# Edits to a nanobody directed at a YdaT domain-containing toxin

The target was the bacterial toxin YdaT domain-containing protein from Enterobacteriaceae, possibly represented here by a single domain. Every structure and every binding outcome described below was computed from models; none was measured.

Target, numbered sequentially: MFAHQSVSRKTDCDISHEDIRCAVRGWAASEGGQEAVAIMIVNAWKAHGSAGLKLPDDTARQKQKIFRWLDGDSPRYREYIRILTPAILDVLPVEFRNRVIAPDLKMLLVTTGMKETSEAIQAVAMDAPEHQKLKEISEGIISMFRLDPSLISPLMDMVTMTLGIV

Starting nanobody, numbered sequentially: DVQLQESGGGLVQAGGSLRLSCAASGSILSFRITGWWRQAPGKEREFVARINQYGDTHLADSVKGRFTISIDSAENTLALQMNRLKPEDTAVYYCFALNTKEYWGQGTQVTVSS

Folding the sequences together gives this model.
């Protein structure tokens, strides 16, 4: 039986400019590009009350300003991003948000991996229907890749070679 | 062309409770932020509560401890539970929802009599 473990979270004041920069850049690279990301950030900031910043109405200029502030290191740019951070956290996809606010993400990935791997083994041991075995085994495999995503490509190469798949 | 429709407003005595609901023509869970604003006669529209896609909530200081915001995924609605209502809570309450666009409801009147 797996025990539940809590993940320690950073407060807004503990979140660094670099953490937000990396999360937003990763998000833009994975989905929709910088303009789409900027639009969502600005809309969230408006829903928070539009306080503390002046942003143009033009979406291309909004994108330009936000990414200039993210990429810069001046005290002024850091302050602007700090003001946007609560809005950014509301709209960040979960995988990027967790890198910022869940510094114990490794513990979460480990406990999830133990659970999903155990369920995969159990499905085989219990002779589950083929579609259930496929589902549980695939979830187990994915959870292992998430432990260190930098290893996905070499692991796929090693698995392919080991199993004789061309 | 998402449409939001508020319901549950009405007249209630001070100290009473009301539950507002906001129905969406699309999935309420598709929005990054949903929430409530209100506007009293002669005043600027003011923030009441919001909930993000992760279930984190934020309430205005004037309603903390009395109001609760939630999403009912089974009914596909955003809800605002309003307890211990005061005459100062009298306003038109607007539902809002956000993804790449802002969506607003038409508003529902809440009147709290003494």
């Amino acid at each position: 039986m797996f025990a539940h473990q809590s993940v320690s979270r950073k407060t807004d004041c503990d979140i660094s400019h670099e953490d937000i920069r990396c999360a937003v850049r990763g998000w833009a690279a994975s989905e929709g590009g910088q303009e789409a990301v900027a639009i969502m950030i600005v809309n969230a900031w408006k829903a928070h009350g539009s306080a503390g910043l002046k942003l143009p109405d033009d979406t291309a200029r909004q994108k330009q300003k936000i990414f200039r502030w993210l990429d810069g290191d001046s005290p002024r740019y850091r302050e602007y991003i700090r003001i946007l951070t609560p809005a950014i956290l509301d709209v960040l996809p979960v995988e990027f948000r967790n890198r910022v606010i869940a510094p114990d993400l490794k513990m979460l990935l480990v406990t999830t991996g133990m659970k999903e791997t155990s369920e995969a083994i159990q499905a085989v041991a219990m002779d589950a229907p083929e579609h259930q075995k496929l589902k549980e085994i695939s979830e187990g495999i994915i959870s292992m890749f998430r432990l260190d995503p930098s290893l996905i490509s070499p692991l796929m190469d090693m698995v392919t070679m080991t199993l004789g798949i061309v | 062309d998402v449409q939001l429709q508020e319901s549950g407003g009405g007249l209630v005595q001070a100290g009473g409770s009301l539950r507002l609901s906001c129905a969406a023509s699309g999935s309420i869970l598709s929005f990054r932020i949903t929430g409530w604003w209100r506007q009293a006669p002669g005043k600027e529209r003011e923030f009441v509560a919001r909930i993000n896609q992760y279930g984190d909530t934020h309430l205005a200081d004037s309603v903390k401890g009395r109001f609760t915001i939630s999403i009912d995924s089974a009914e596909n609605t955003l809800a605002l539970q309003m307890n211990r209502l005061k005459p100062e809570d009298t306003a038109v309450y607007y539902c809002f929802a956000l993804n790449t666009k802002e969506y607003w409801g038409q508003g529902t009147q809440v009147t709290v009599s003494s």

## Q53N + D56N

The starting design served as the first incumbent, the running best against which each new design was compared. Model output for Q53N + D56N, both in CDR2, indicated severely impaired binding to the target. In the incumbent, the side chain of Gln53 hydrogen-bonded to the backbone of target Asp90, and Asp56 formed a salt bridge with target Arg97. The model placed neither asparagine reliably, so their new contacts are unknown. A likely factor was charge, since neutral Asn56 could not form a salt bridge with Arg97. The incumbent was retained.

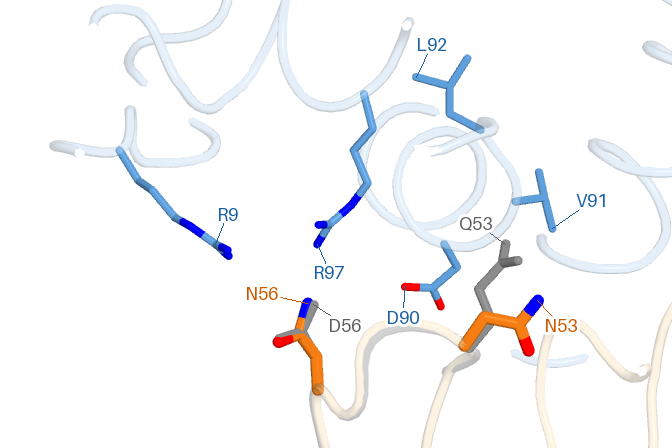
Close-up of Q53N and D56N laid onto the earlier design's pose, with the old side chains in gray, the new ones in orange and target residues, including Asp90 and Arg97, in blue. Here and below, any dashes link polar atoms that lie close in one sampled model; the text counts only contacts that most of the models share.

## E102M

With E102M made in CDR3, recognition of the target was predicted to improve. Glu102 had made only marginal contact with target Lys46. Met102 instead packed against target Ala47, and Thr100 of the binder gained packing against target Met40. The nonpolar methionine probably suited the alanine surface better than a charged side chain did. E102M was carried forward, and the design bearing it became the incumbent.

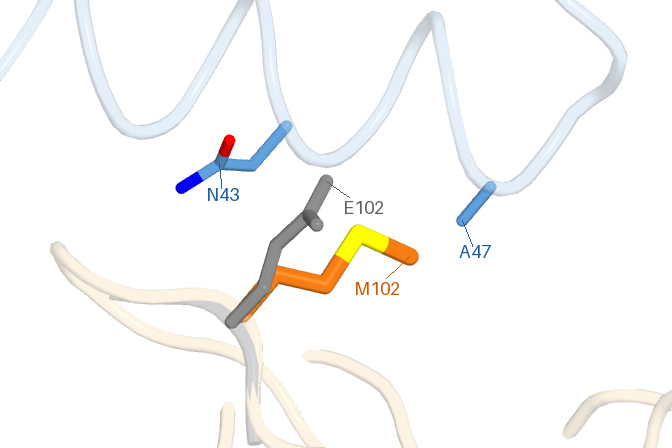
Close-up of E102M, with the old binder laid onto the new pose and target residues Asn43 and Ala47 shown.

## R50K + Y54N

The design with R50K + Y54N, both in CDR2, was scored against the incumbent, and its predicted binding was judged far worse. Lys50 kept the packing against target His48 and the salt bridge with target Asp90, but lost the hydrogen bond to His48. Tyr54 had hydrogen-bonded to the backbone of target Leu92 and Val94 while packing on Val94 and Arg97; Asn54 made only faint contact with the latter two. Gln53 also lost its hydrogen bond to the Asp90 backbone, while Trp37 gained packing on Ala47. Asparagine was probably too small to replace the tyrosine, although the two edits were not separated. Neither was kept.

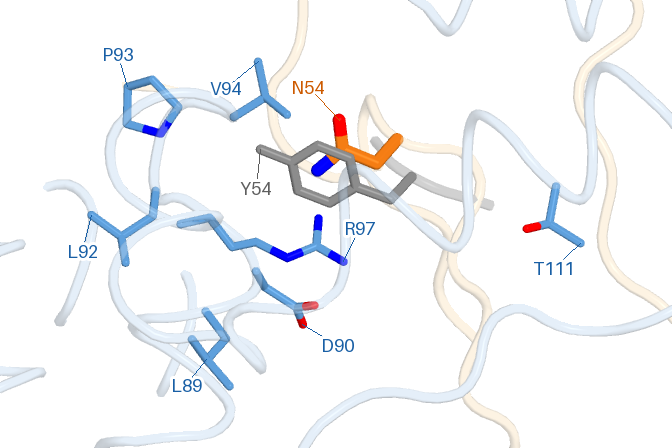
Close-up of Y54N, with target residues including Leu92, Val94 and Arg97 shown.

## I33K + Y54W + T100Y

The predicted affinity of I33K + Y54W + T100Y showed a steep decline from the incumbent. The edits spanned all three CDRs. Ile33 had packed on target Ala44, Asp90 and Val91; Tyr54 had held the Leu92 to Arg97 stretch; and Thr100 had packed on Met40 while its backbone hydrogen-bonded to Asn43. No replacement was placed with confidence, so the contacts could not show which edit did the harm. One plausible cause was the positive charge of Lys33 where a nonpolar side chain had met Ala44 and Val91. The incumbent stood.

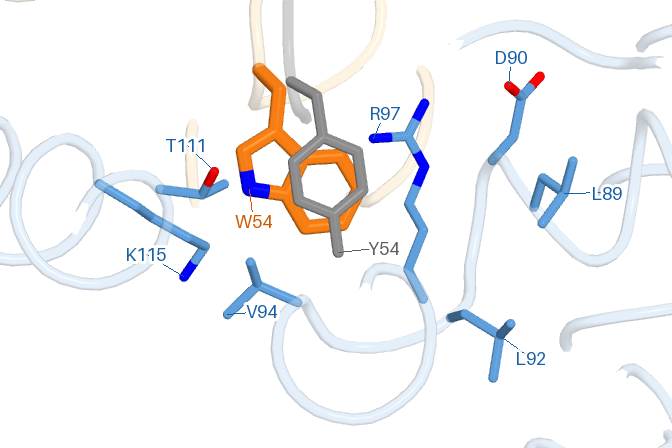
Close-up of Y54W laid onto the earlier design's pose, with target residues including Leu92, Val94 and Arg97 shown.

## F96P

Owing to F96P, a lone edit in CDR3, the modelled complex weakened greatly. Phe96 had packed against target Ala47, whereas Pro96 made no lasting contact with the target. The loss probably reflected proline's smaller side chain, which offered less nonpolar surface to the alanine. Phe96 was retained.

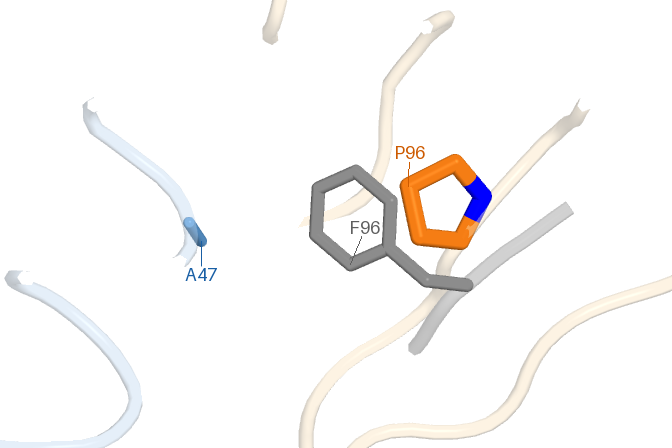
Close-up of F96P, with target residue Ala47 shown.

## D56W + T100V

Model output for D56W + T100V indicated strongly impaired binding to the target. Asp56 in CDR2 had paired with target Arg97, and Thr100 in CDR3 had packed on Met40 and hydrogen-bonded through its backbone to Asn43. The poses of both new residues were too uncertain to interpret. Uncharged Trp56 could not have preserved the salt bridge, which may have contributed, but the effect of T100V remained unresolved. Both edits were dropped.

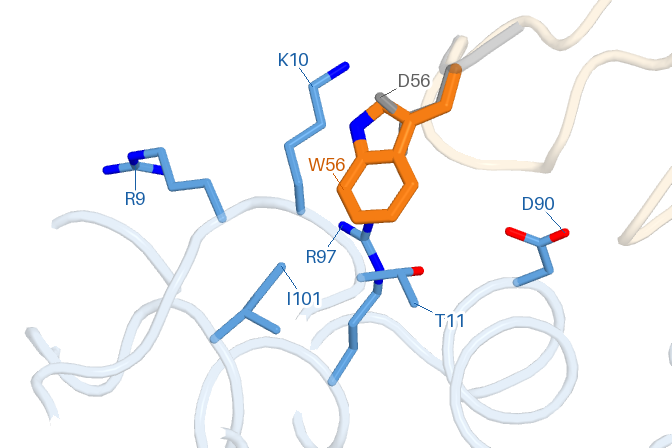
Close-up of D56W laid onto the earlier design's pose, with target residues including Asp90 and Arg97 shown.

## R50M + Y54W

With R50M + Y54W made in CDR2, recognition of the target was predicted to deteriorate sharply. Arg50 had hydrogen-bonded to and packed on target His48 and formed a salt bridge with Asp90; Tyr54 had made its usual contacts with Leu92, Val94 and Arg97. Neither new side chain had a dependable modelled position. Methionine carries no charge and so could not pair with Asp90, a probable but not isolated part of the loss. The incumbent was unchanged.

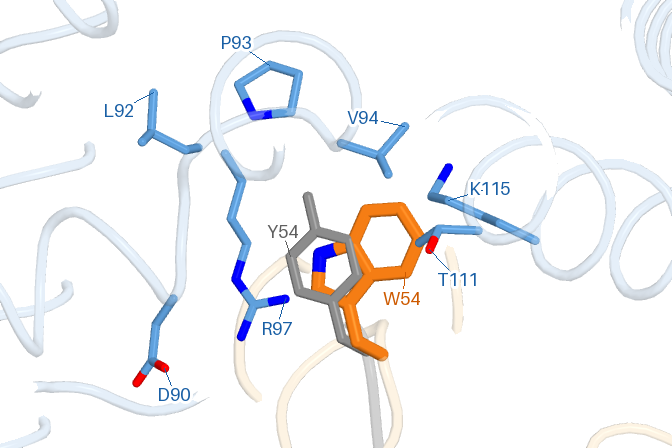
Close-up of Y54W laid onto the earlier design's pose, with target residues including Asp90, Leu92, Val94 and Arg97 shown.

## N52S + Y54F

The design with N52S + Y54F, also in CDR2, was scored against the incumbent, and its predicted binding was judged far worse. Phe54 kept the packing on target Val94 and Arg97 but, lacking a hydroxyl group, lost the hydrogen bonds to the backbone of Leu92 and Val94. Asn52 had hydrogen-bonded to and packed on Asp90, which the smaller Ser52 scarcely reached. The backbone hydrogen bond from Thr100 to Asn43 also disappeared. The lost polar contacts probably mattered, but their shares could not be divided. Neither edit was kept.

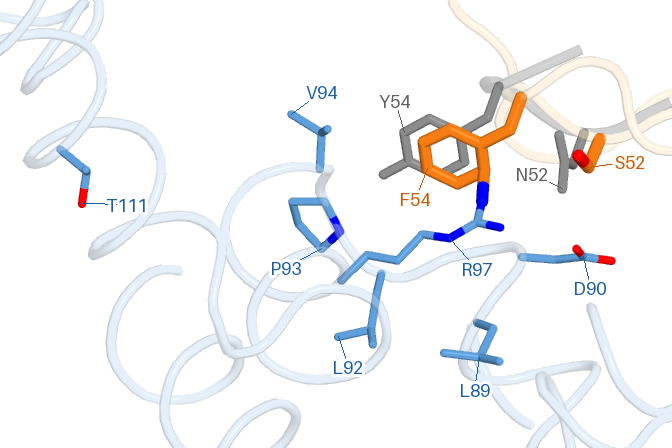
Close-up of Y54F and N52S, with target residues including Asp90, Leu92, Val94 and Arg97 shown.

## L29M + R32K + L98M

The predicted affinity of L29M + R32K + L98M showed an improvement over the incumbent. In CDR1, residue 29 had no steady contact with the target before or after the edit. Lys32 kept the packing of Arg32 on target Met40 and Val91 but lost the hydrogen bond to the Val91 backbone. In CDR3, Met98 retained the contact of Leu98 with Asn43 and added Ala44. Ile33 gained packing on Ala47, while Met102 exchanged Ala47 for Asn43. The added nonpolar packing may have helped, though no single edit can be credited. All three were carried forward alongside E102M, forming the new incumbent.

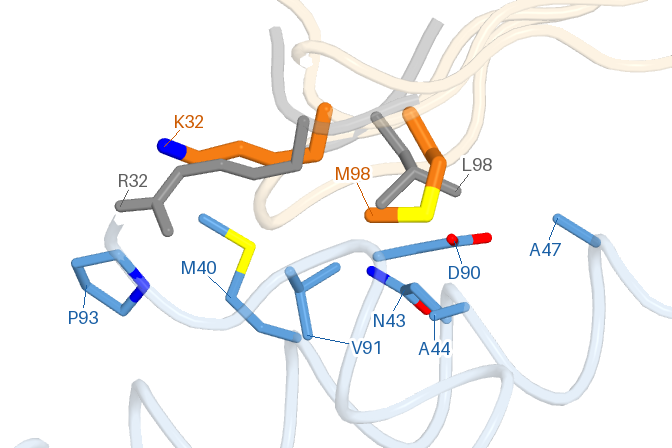
Close-up of R32K and L98M, with target residues including Met40, Asn43, Ala44 and Val91 shown.

## D56E + F96L

Owing to D56E + F96L, the modelled complex strengthened. Glu56 in CDR2 kept the salt bridge with target Arg97, although it also lay near the like-charged Asp90. Leu96 in CDR3 kept the packing of Phe96 on Ala47. Elsewhere, Met98 gained packing on Met40 and Thr100 lost it. Both edits conserved the character of the original side chain, but the contacts did not clearly explain the gain or assign it to either one. Both joined the incumbent.

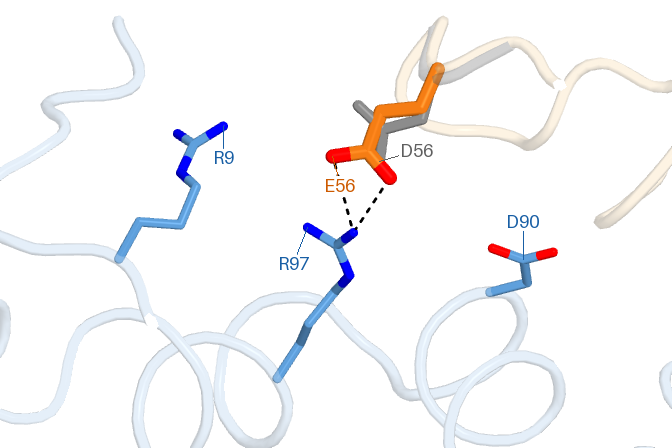
Close-up of D56E, with target residues Arg9, Asp90 and Arg97 shown.

## I33P + Y54Q + T100S

Model output for I33P + Y54Q + T100S indicated severely impaired binding to the target. Ile33 had packed on target Ala44, Ala47 and Asp90, Tyr54 had engaged Leu92, Val94 and Arg97, and the backbone of Thr100 had hydrogen-bonded to Asn43. None of the three new residues was modelled reliably. Gln54 lacked the aromatic ring of tyrosine, a possible contributor, but the edits could not be told apart. The incumbent was retained.

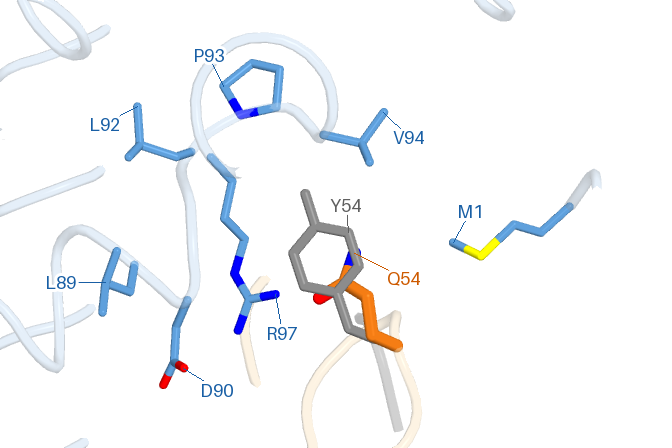
Close-up of Y54Q laid onto the earlier design's pose, with target residues including Leu92, Val94 and Arg97 shown.

## I33K

With I33K made alone in CDR1, recognition of the target was predicted to deteriorate sharply. Ile33 had packed on target Ala44, Ala47 and Asp90. The position of Lys33 was uncertain, so its contacts cannot be stated, but a charged side chain was probably a poor match for the two alanines, even with Asp90 nearby. This design isolated the substitution, which was not kept.

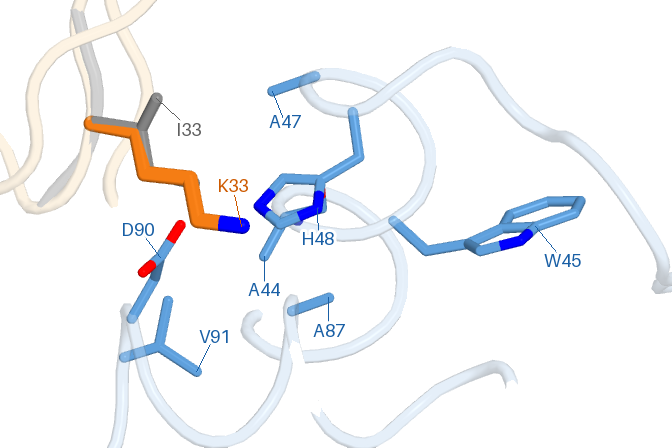
Close-up of I33K laid onto the earlier design's pose, with target residues including Ala44, Ala47 and Asp90 shown.

## Y54H

The design with Y54H was scored against the incumbent, and its predicted binding was judged worse, though not drastically so. His54 kept the hydrogen bond to the Leu92 backbone and the packing on Val94 and Arg97, but lost the hydrogen bond to the Val94 backbone. Lys32 gained a hydrogen bond to the Val91 backbone, and Gln53 gained others to the backbone of Val91 and Leu92; Met98 lost its packing on Met40. Histidine, smaller but still aromatic and polar, probably replaced tyrosine only in part. Tyr54 was retained.

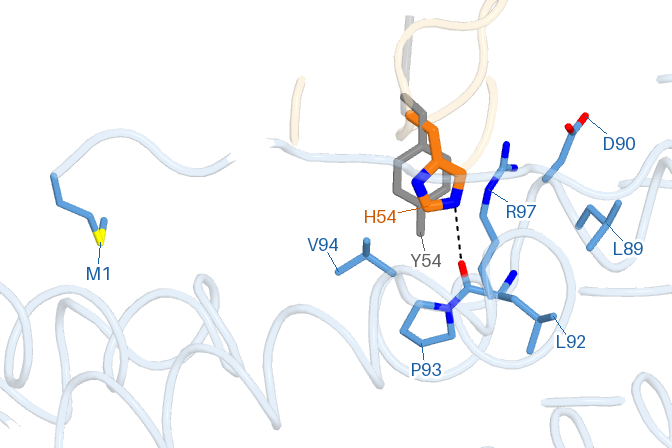
Close-up of Y54H, with target residues including Leu92, Val94 and Arg97 shown.

## Y54V

The predicted affinity of Y54V showed a steep decline from the incumbent. Val54 made only slight contact with target Arg97 and lost the hydrogen bonds to the Leu92 and Val94 backbone. Thr100 gained packing on Met40 and Met102 on Ala47, while Met98 lost Met40. Valine was probably too small, and it had no polar group to restore the hydrogen bonds. The edit was dropped.

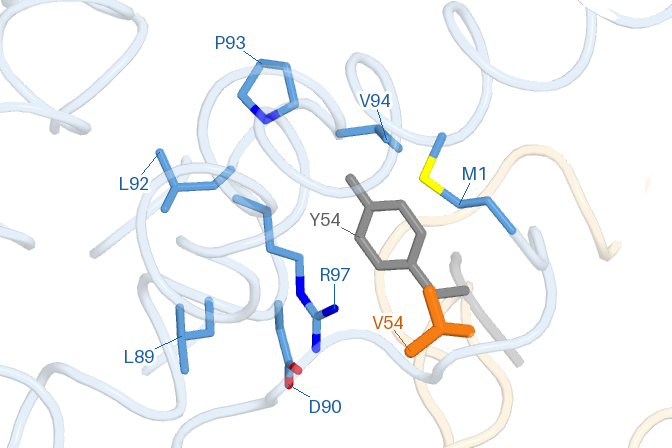
Close-up of Y54V, with target residues including Leu92, Val94 and Arg97 shown.

## R50N + L96V + M98L

Owing to R50N + L96V + M98L, the modelled complex weakened greatly. Asn50 exchanged the contacts of Arg50 with target His48 for a hydrogen bond to the Ala47 backbone. Val96 lost steady contact with Ala47, and Leu98 kept Asn43 and Ala44 but not Met40 or Ala47. The backbone hydrogen bonds from Asn99 and Thr100 to Asn43 were lost, and Met102 exchanged Asn43 for Ala47. His58 gained packing on His48. Shorter side chains probably cost nonpolar contact, but the edits were not separated. None was kept.

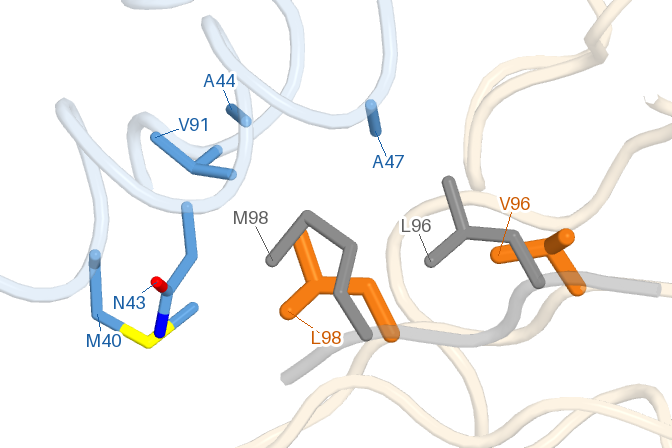
Close-up of M98L and L96V, with target residues including Met40, Asn43, Ala44 and Ala47 shown.

## Y54L + L96V

Model output for Y54L + L96V indicated strongly impaired binding to the target. Tyr54 had contacted target Leu92, Val94 and Arg97, and Leu96 had packed on Ala47. Neither replacement was placed dependably. Leu54 could not form side-chain hydrogen bonds, which may explain part of the loss; the contribution of Val96 remained unclear. The incumbent stood.

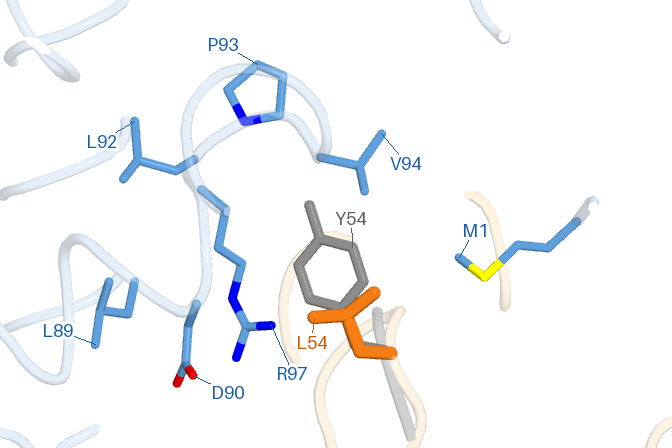
Close-up of Y54L laid onto the earlier design's pose, with target residues including Leu92, Val94 and Arg97 shown.

## I33L + L96N

With I33L + L96N made in CDR1 and CDR3, recognition of the target was predicted to deteriorate, by a moderate margin. Leu33 kept its packing on target Ala44 and Asp90 but lost Ala47, which Asn96 also hardly touched. Thr100 gained packing on Met40. Polar Asn96 was probably a poor partner for Ala47, though the pairing left its share uncertain. Neither edit was kept.

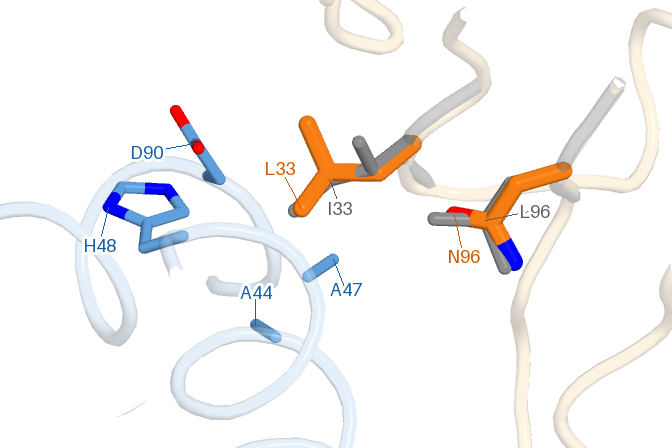
Close-up of I33L and L96N, with the old binder laid onto the new pose and target residues Ala44, Ala47, His48 and Asp90 shown.

## Y54L + M102V

The design with Y54L + M102V was scored against the incumbent, and its predicted binding was judged far worse. Tyr54 had made its contacts with target Leu92, Val94 and Arg97, and Met102 had packed on Asn43. Both new side chains lacked a trustworthy pose. The absence of a polar group in Leu54 again offered a partial explanation, while the effect of M102V could not be isolated. Both edits were dropped.

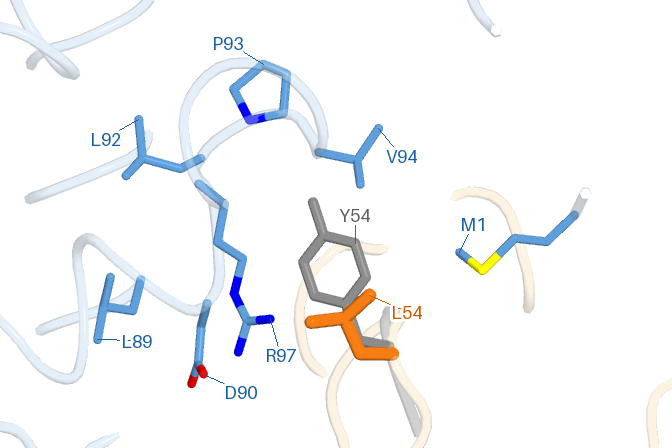
Close-up of Y54L laid onto the earlier design's pose, with target residues including Leu92, Val94 and Arg97 shown.

## The final design

The best design was therefore the one reached with D56E + F96L. It carried L29M, R32K, D56E, F96L, L98M and E102M, and its predicted binding was far better than that of the starting nanobody.

Final nanobody: DVQLQESGGGLVQAGGSLRLSCAASGSIMSFKITGWWRQAPGKEREFVARINQYGETHLADSVKGRFTISIDSAENTLALQMNRLKPEDTAVYYCLAMNTKMYWGQGTQVTVSS

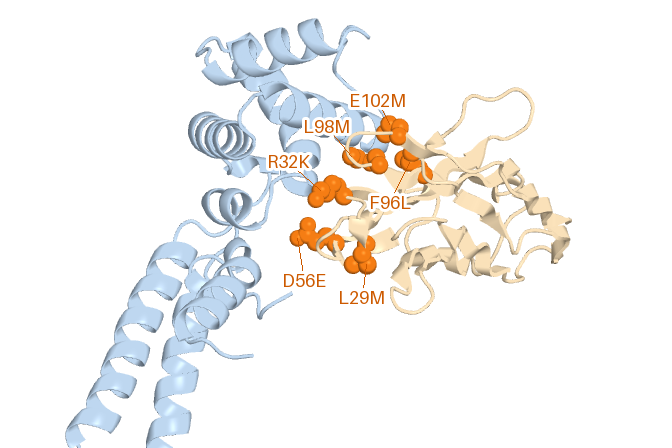
The whole final complex, with the target in pale blue, the binder in pale orange and the side chains that differ from the start as orange spheres.

## What this target wants from a binder

The predictions favored tyrosine at position 54, where it combined packing on target Val94 and Arg97 with hydrogen bonds to the backbone of Leu92 and Val94. Histidine alone was worse and valine alone far worse; asparagine, tryptophan, phenylalanine, glutamine and leucine appeared only in combinations, all of which failed by a large margin.

At position 33, facing Ala44, Ala47 and Asp90, they favored isoleucine and argued clearly against lysine. At position 96, a nonpolar side chain large enough to reach Ala47 was favored: phenylalanine and leucine served, proline did not, and valine and asparagine were doubtful. Methionine at 102 was supported by a single edit, and methionine at 98 more tentatively, as part of a combination.

An acidic residue at 56 was favored opposite Arg97, with aspartate and glutamate both keeping the salt bridge. Arginine at 50, near His48 and Asp90, and Asn52, Gln53 and Thr100 were best left alone, although their replacements were tested only alongside other edits. Overall, the predictions advised against placing charge against the alanine surface, shortening the side chains that cover it, or giving up the polar contacts around Asp90 to Arg97.